Side-chain changes in a minibinder against a LytTR family transcriptional regulator

The target is a LytTR family transcriptional regulator, modelled with this sequence: MRRVLEEVRSAAAPPKYLKRLAVKNASHTFILQTDEIDWIGAAGNYVELHVGRETHLIRERLSHLEQKLDPEKFARVHRSTIVRVERIKTLHPLFNGDYLIVLHTGAKLNASRIYQEKLLSLLTE

The starting minibinder has 64 residues: HMSEDELYEAFELKFFKEYLKANGKEVGDVDLGDYDIKNFARFMKYKAEHPDEVEERFREFLAQ

Predicted complex (target, then binder):
């Protein structure tokens, strides 16, 4: 159902990157704009879409969602984490070369040095 | 008494201030909460490209 709804909404003139998601909970289906997302975390066969203080689950692989999102706006920063770059407030390097990302919302995300090249490139533009 | 992460953060701030000064930036008011994220990202890239300098500077910092 979720995939069919997405296909119908984008059939006439699909954007290059995903702009909207249908999210289903027990009571309702609603539309989430991808520009509302602060960060995305992996949770088994699901991803968590973090929007302010809210968290929404969809059945998806993190890597598959990464490919659909605008690479100028979203960066993979950990094997389990994608961040919205413009929501980043500060970075805090750790002794082991990994780093902590602090978002404007106060959320703190573990980021791996292995994934840092893309994020640092986007931040230095 | 001070954790390894706290010690590294103090070193990091000192090194970042020196990096800013070497690049012609004002350094008197800088702390981790008030820095320009673009300059800090450049600093992280500089460190990744100069690991021997980072190690040497950290060793010197610990010796103080």
């Amino acid at each position: 159902m979720r995939r069919v709804l997405e296909e119908v909404r984008s059939a006439a003139a699909p954007p290059k990157y995903l702009k909207r998601l249908a999210v289903k909970n027990a009571s309702h289906t609603f539309i989430l704009q991808t520009d509302e997302i602060d960060w995305i975390g992996a949770a088994g066969n699901y991803v968590e879409l973090h929007v302010g203080r809210e968290t929404h689950l969809i059945r998806e692989r993190l890597s598959h969602l990464e490919q659909k999102l605008d690479p100028e706006k979203f960066a993979r920063v950990h094997r389990s984490t994608i961040v919205r770059v413009e929501r980043i407030k500060t970075l805090h390097p750790l002794f082991n070369g990994d780093y902590l990302i602090v978002l404007h919302t106060g959320a703190k995300l573990n980021a791996s040095r292995i994934y840092q090249e893309k994020l640092l490139s986007l931040l230095t533009e | 008494h001070m954790s390894e992460d706290e010690l590294y953060e103090a070193f990091e701030l000192k090194f970042f201030k020196e990096y800013l000064k070497a690049n012609g930036k004002e350094v008197g008011d800088v702390d981790l909460g008030d820095y320009d994220i673009k300059n800090f990202a450049r600093f992280m890239k500089y460190k990744a490209e100069h690991p021997d300098e980072v190690e040497e500077r950290f060793r010197e910092f610990l010796a103080q």

All structures and all changes in binding are computational predictions, unconfirmed by measurement.

Owing to p.Ile37Leu, the complex is predicted to strengthen, and this mutant becomes the current lead. In the binder's second helix, Ile37 rests against target Leu123 alone, whereas leucine also reaches Ile88, Thr90 and Leu91. The two side chains are equal in size, so the gain probably comes from fuller coverage of this largely hydrophobic patch.

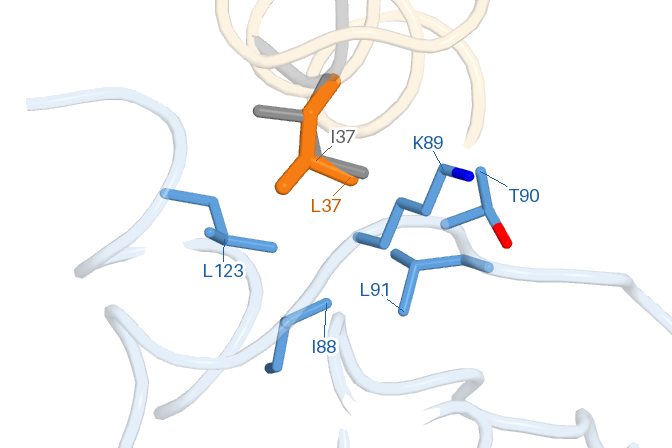
Binder p.Ile37Leu, with the old side chain in gray, the new one in orange, and target Ile88, Lys89, Thr90, Leu91 and Leu123 in blue. Only one of the repeated predictions is pictured each time, with dashes for its possible hydrogen bonds; only those that persist from model to model count as bonds in the text.

Following p.Phe40Tyr, the complex shows impaired binding in the prediction, and the change is dropped. Either ring, projecting from the second helix, lies against target Leu91 and Pro93, nonpolar side chains that may accommodate the added hydroxyl poorly. Binder Asp5 also loses its hydrogen bond to the backbone of target Phe95, although binder Lys45 gains contact with target Thr124.

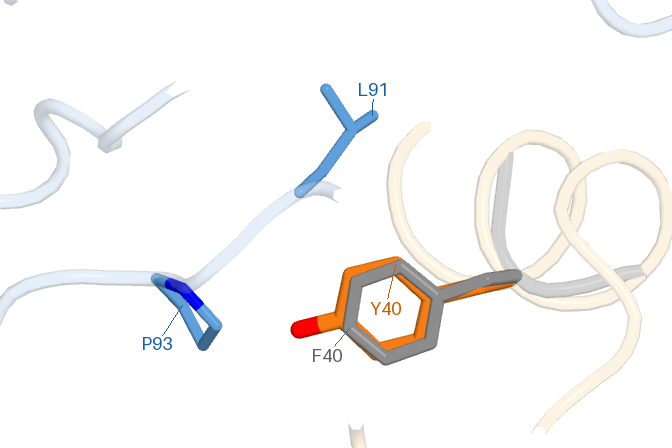
Binder p.Phe40Tyr beside target Leu91 and Pro93.

Against the target, p.Glu9Lys with p.Asp34Glu makes for a worse predicted binder, so neither is kept. Glu9, in the binder's first helix, forms a hydrogen bond with target His92, while lysine finds no stable partner. Binder loop residue 34 goes from no lasting contact to merely grazing target Thr90. The lost bond and reversed charge are the likelier cause, though the changes are not tested separately.

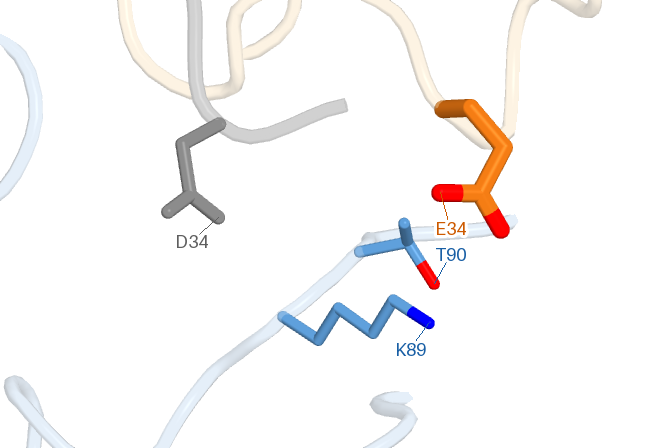
Binder p.Asp34Glu near target Lys89 and Thr90, with the old binder superposed on the new pose.

Swapped into the current lead, p.Asp5Gln and p.Lys45Ile boost predicted binding, and both are carried forward. In the first helix, Gln5 retains the aspartate's contact with target Leu94 and its hydrogen bond to the Phe95 backbone, and adds one to the Pro93 backbone. Its amide can donate a hydrogen bond, as a carboxylate cannot. In the second helix, Ile45 meets target Leu120 as lysine did, but brings no charge to it. Either change could account for the gain.

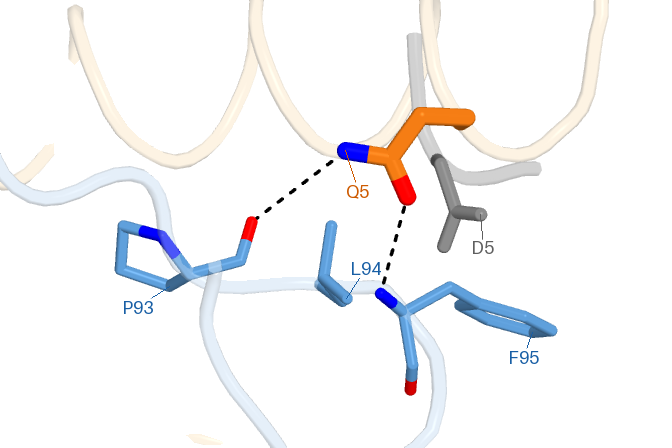
Binder p.Asp5Gln beside target Pro93, Leu94 and Phe95.

According to the prediction, p.Asp29Gly with p.Phe40Met leaves the binder about as good at holding the target, and the current lead stands. Binder loop position 29 makes no lasting contact in either form. Met40 keeps target Pro93 but gives up Leu91. Binder Met44 gains contact with that proline while Gln5 loses its bond to it, so gains and losses may roughly cancel.

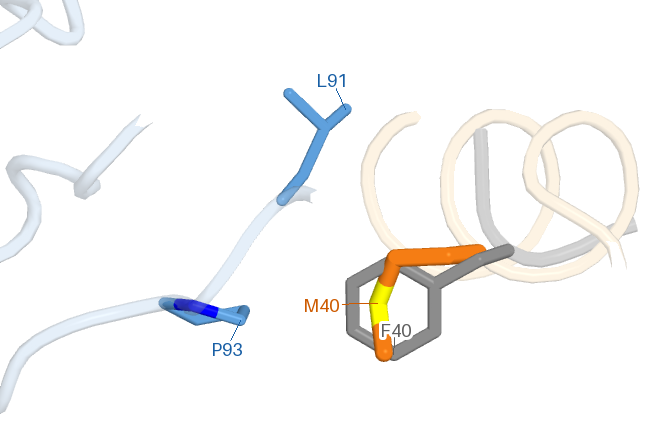
Binder p.Phe40Met beside target Leu91 and Pro93.

With p.Glu4Val and p.Ala48Ile, the modelled complex stays about as strong as before, and neither is adopted. Valine in the first helix lies against target Phe95, as glutamate did, and isoleucine in the second turns a glancing contact with target Gln116 into a fuller one. Binder Met44 meanwhile trades target Tyr99 for Pro93. The added hydrophobic surface brings no evident net benefit.

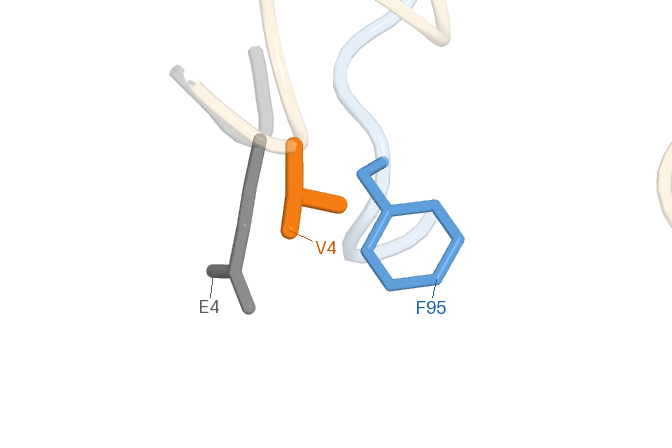
Binder p.Glu4Val beside target Phe95.

Following p.Ala41Met, predicted binding is severely impaired, and the mutant is discarded. Ala41, in the binder's second helix, sits against target Leu123. The mutant cannot be placed reliably on the target, so its contacts are unknown. Plausibly the helix approaches so closely here that a methyl group fits and a long side chain does not.

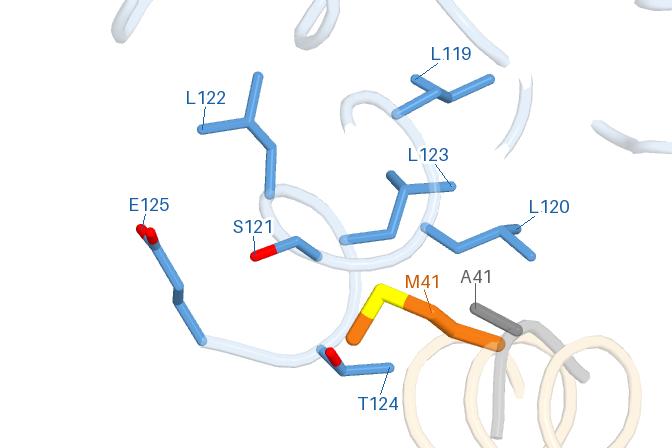
Binder p.Ala41Met, superposed on the earlier pose, with target residues Leu119 to Glu125.

Against the target, p.Gln5Val, p.Ala41Ser and p.Ile45Val together make for a far worse predicted binder, with no dependable binding mode, and none is kept. Valine cannot reproduce the hydrogen bonds from Gln5 to the target backbone at Pro93 and Phe95. Serine would set a hydroxyl against target Leu123, and Val45 would have less reach toward target Leu120. Any of these could contribute.

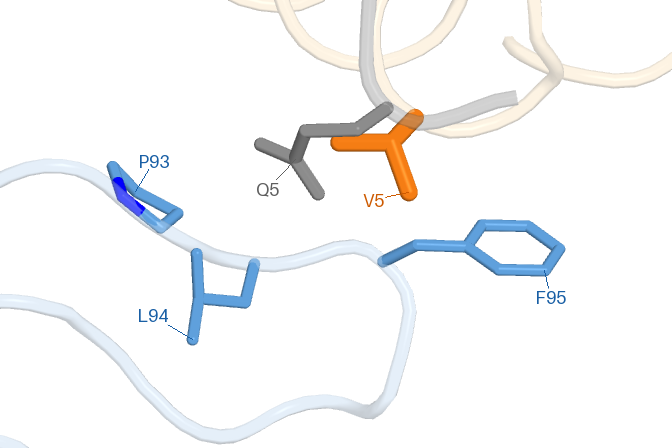
Binder p.Gln5Val, superposed on the earlier pose, with target Pro93, Leu94 and Phe95.

Swapped into the current lead, p.Tyr8His, p.Tyr35Arg and p.Lys38Leu greatly impair computed binding and are rejected. In the current lead, first-helix Tyr8 covers target Pro93, Leu94 and Phe95, while loop residue Tyr35 touches target Thr90 and hydrogen-bonds to the Leu91 backbone. Second-helix Lys38 lies along target Thr124 and bonds to the Glu125 backbone. The mutant has no trustworthy placement, perhaps because separate anchors are disturbed at once.

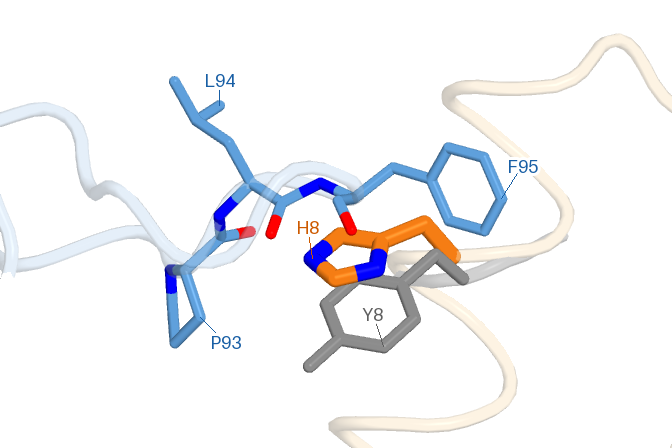
Binder p.Tyr8His, superposed on the earlier pose, with target Pro93, Leu94 and Phe95.

According to the prediction, the reversion p.Leu37Ile makes the binder neither clearly better nor worse at holding the target, and Leu37 stays. Isoleucine misses target Ile88 but now reaches Thr90 and Leu91 as well as Leu123, which is broader than its contact in the starting design. The earlier advantage of leucine therefore seems to depend on the surrounding sequence.

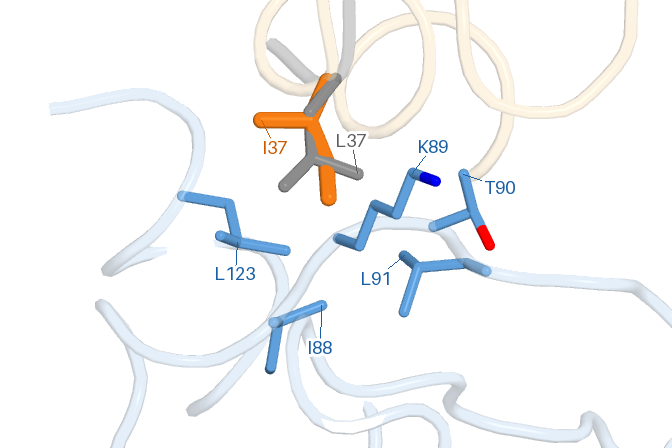
Binder p.Leu37Ile among target Ile88, Lys89, Thr90, Leu91 and Leu123.

Owing to p.Glu4Ile and p.Glu12Ala, the complex is expected to weaken greatly, and the pair is dropped. In the binder's first helix, Glu4 rests on target Phe95 and Glu12 on target Pro93. Ile4 holds no steady contact, and the short Ala12 only brushes the proline. The glutamates probably supply useful packing through their methylene groups, which these replacements fail to preserve despite being nonpolar.

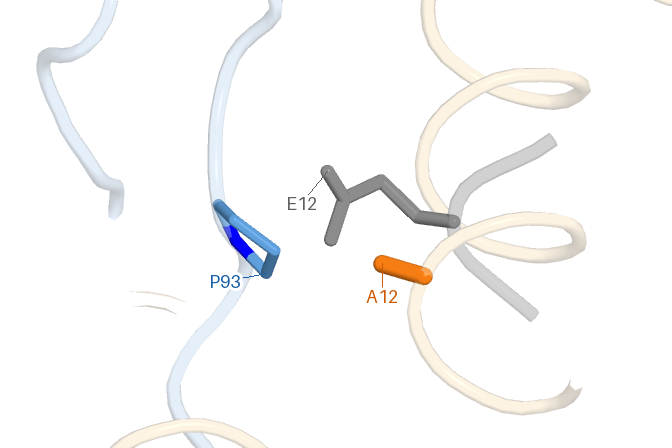
Binder p.Glu12Ala beside target Pro93.

Following p.Tyr8Ala and p.Phe58Tyr, the complex shows much poorer predicted binding, and the current lead is retained. Ala8 keeps target Phe95 but loses Pro93 and Leu94, while residue 58, in the binder's third helix, meets Phe95 with either ring. Binder Glu4 also leaves target Phe95, and Gln5 loses target Leu94 and its bond to Pro93. New contacts from binder Phe40 to target His92 and Tyr99, and from binder Ala41 to target Leu120, do not compensate. Removing the Tyr8 ring probably unsettles the first helix, although the new hydroxyl at position 58 may share the blame.

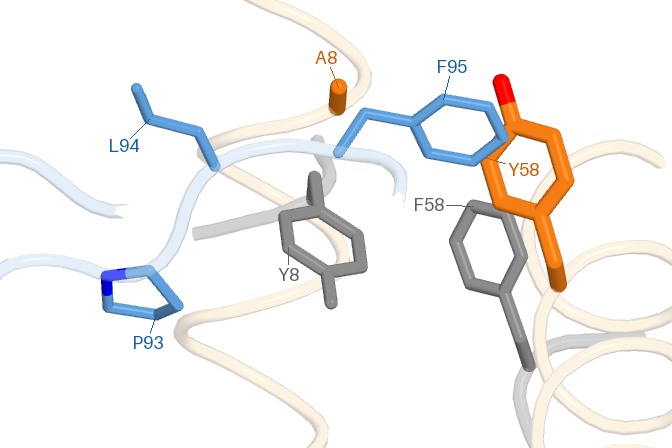
Binder p.Tyr8Ala and p.Phe58Tyr with target Pro93, Leu94 and Phe95.

Against the target, p.Arg42Lys makes for an essentially unchanged binder in the prediction, and it is not adopted. At this second-helix position both residues lie against target Thr124, suggesting that one long, flexible, positively charged side chain can stand in for the other.

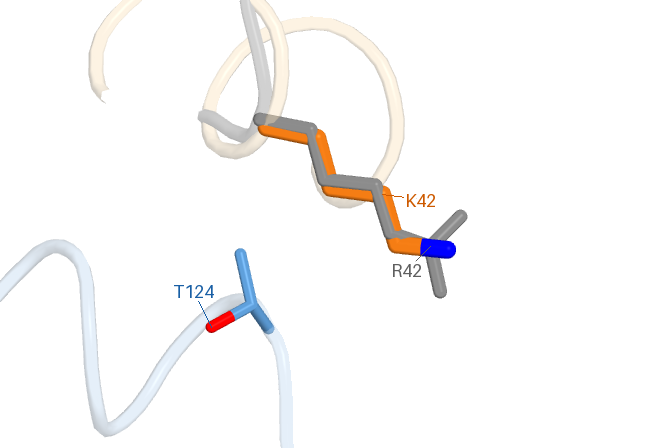
Binder p.Arg42Lys beside target Thr124.

Swapped into the current lead alone, p.Phe40Met scarcely alters predicted binding, and Phe40 remains. Methionine again keeps target Pro93 and loses Leu91, and binder Gln5 loses its bond to the proline. In possible compensation, binder Met44 reaches target Pro93 and binder Ile45 reaches target Thr124. Taken with the tyrosine mutant, this suggests that nonpolar character matters more here than an aromatic ring.

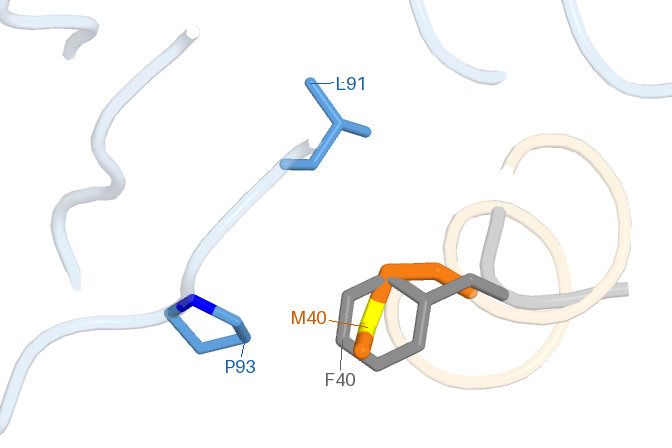
Binder p.Phe40Met with target Leu91 and Pro93.

According to the prediction, p.Glu4Met, p.Glu12Ile and p.Gly28Lys make the binder far better at holding the target, and this mutant becomes the current lead. Met4 takes over the contact with target Phe95 and Ile12 that with target Pro93, while binder loop residue 28 has no stable contact before or after. The gain comes despite loss of the bond from binder Gln5 to the Pro93 backbone. Unlike Ile4 and Ala12, these nonpolar residues keep hold of both target rings, which may explain the opposite outcome, but no single change can be credited.

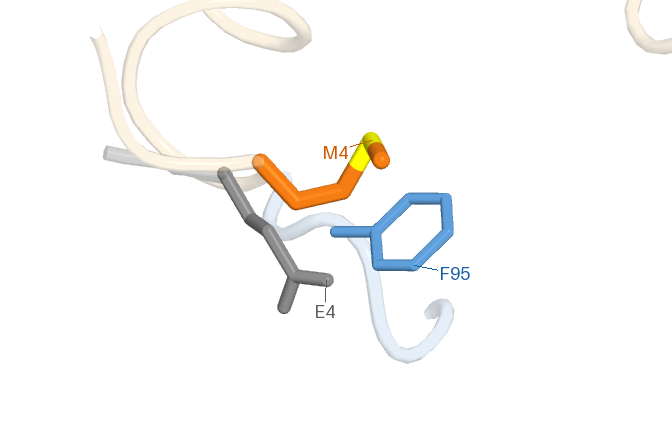
Binder p.Glu4Met beside target Phe95.

Owing to p.Tyr35Gln, p.Phe40Tyr and p.Phe58Leu, the modelled complex weakens sharply, no reliable pose emerges, and all three are discarded. The changes remove the tyrosine that engages target Thr90 and the Leu91 backbone, add a hydroxyl near Leu91 and Pro93, and take an aromatic partner from Phe95. Only p.Phe40Tyr has been tried alone, unfavorably, so the share of the other two is unresolved.

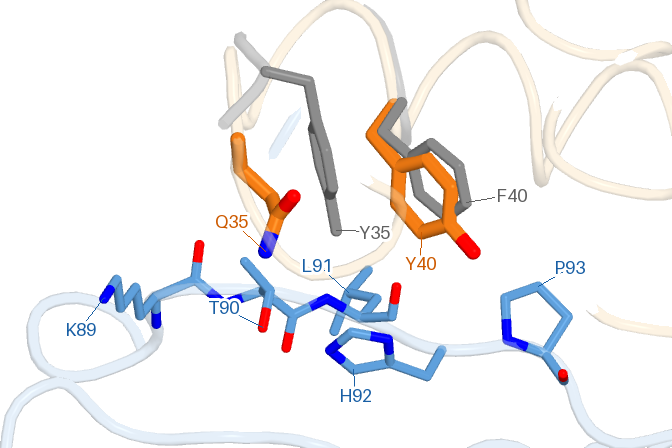
Binder p.Phe40Tyr and p.Tyr35Gln, superposed on the earlier pose, with target residues Lys89 to Pro93.

Following p.Tyr19Trp and p.Arg42Lys, the complex shows much the same predicted binding, and neither is taken up. Position 19, in the binder's first helix, makes no persistent target contact with either ring. Lys42 again preserves the arginine's contact with target Thr124, in keeping with its neutral effect alone.

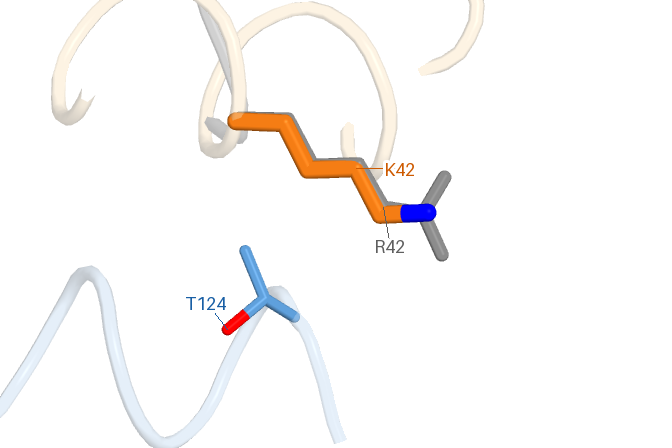
Binder p.Arg42Lys with target Thr124.

Against the target, p.Arg42Ile makes for a far worse predicted binder, and Arg42 is kept. The short, branched isoleucine hardly reaches target Thr124, and binder Lys38 loses that contact too. Binder Tyr35 gives up both target Thr90 and its bond to the Leu91 backbone. Binder Gln5 regains its bond to target Pro93 and binder Met44 picks up target Gln116, which suggests that the binder shifts at the expense of its loop anchor.

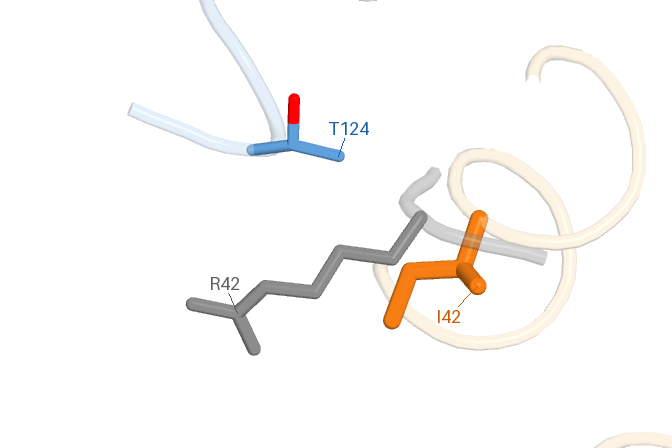
Binder p.Arg42Ile beside target Thr124.

The best design overall carries p.Glu4Met, p.Asp5Gln, p.Glu12Ile, p.Gly28Lys, p.Ile37Leu and p.Lys45Ile. It is predicted to bind far better than the starting design, and its interface is modelled with confidence.

Its sequence is: HMSMQELYEAFILKFFKEYLKANGKEVKDVDLGDYDLKNFARFMIYKAEHPDEVEERFREFLAQ

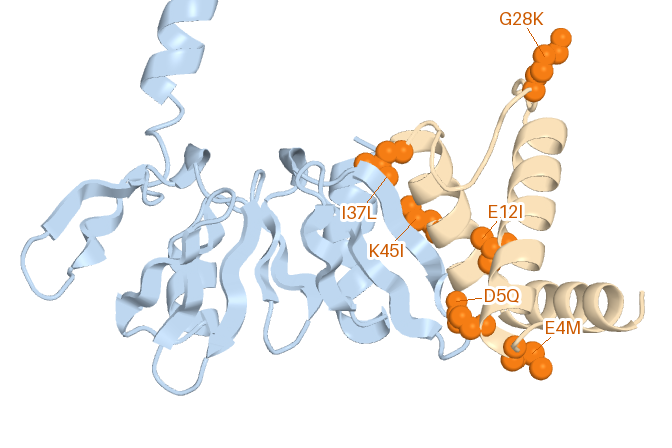
The whole final complex, with the target in pale blue, the binder in pale orange and the side chains that differ from the start as orange spheres.

The predictions favor a binder that covers two largely hydrophobic features of the target, the strand and flanking residues from Ile88 to Phe95 and the helix bearing Leu120, Leu123 and Thr124. Around target Pro93 to Phe95, they favor nonpolar side chains that stay in contact, as binder Met4 and Ile12 do, alongside the rings of Tyr8 and Phe58. Binder Gln5, Tyr35 and Lys38 add hydrogen bonds to the target backbone. The evidence for all these positions comes from combined changes.

Along the binder's second helix, the predictions favor leucine or isoleucine at 37, phenylalanine or methionine at 40, a small alanine at 41 and a long arginine or lysine at 42, with Met44 and Ile45 covering target Leu120. They disfavor a hydroxyl at 40, bulk at 41 and isoleucine at 42, as well as combinations that remove binder Tyr8 or Tyr35, shorten residue 12 to alanine or reverse the charge of Glu9. Added hydrophobicity appears to help only where the side chain also fits.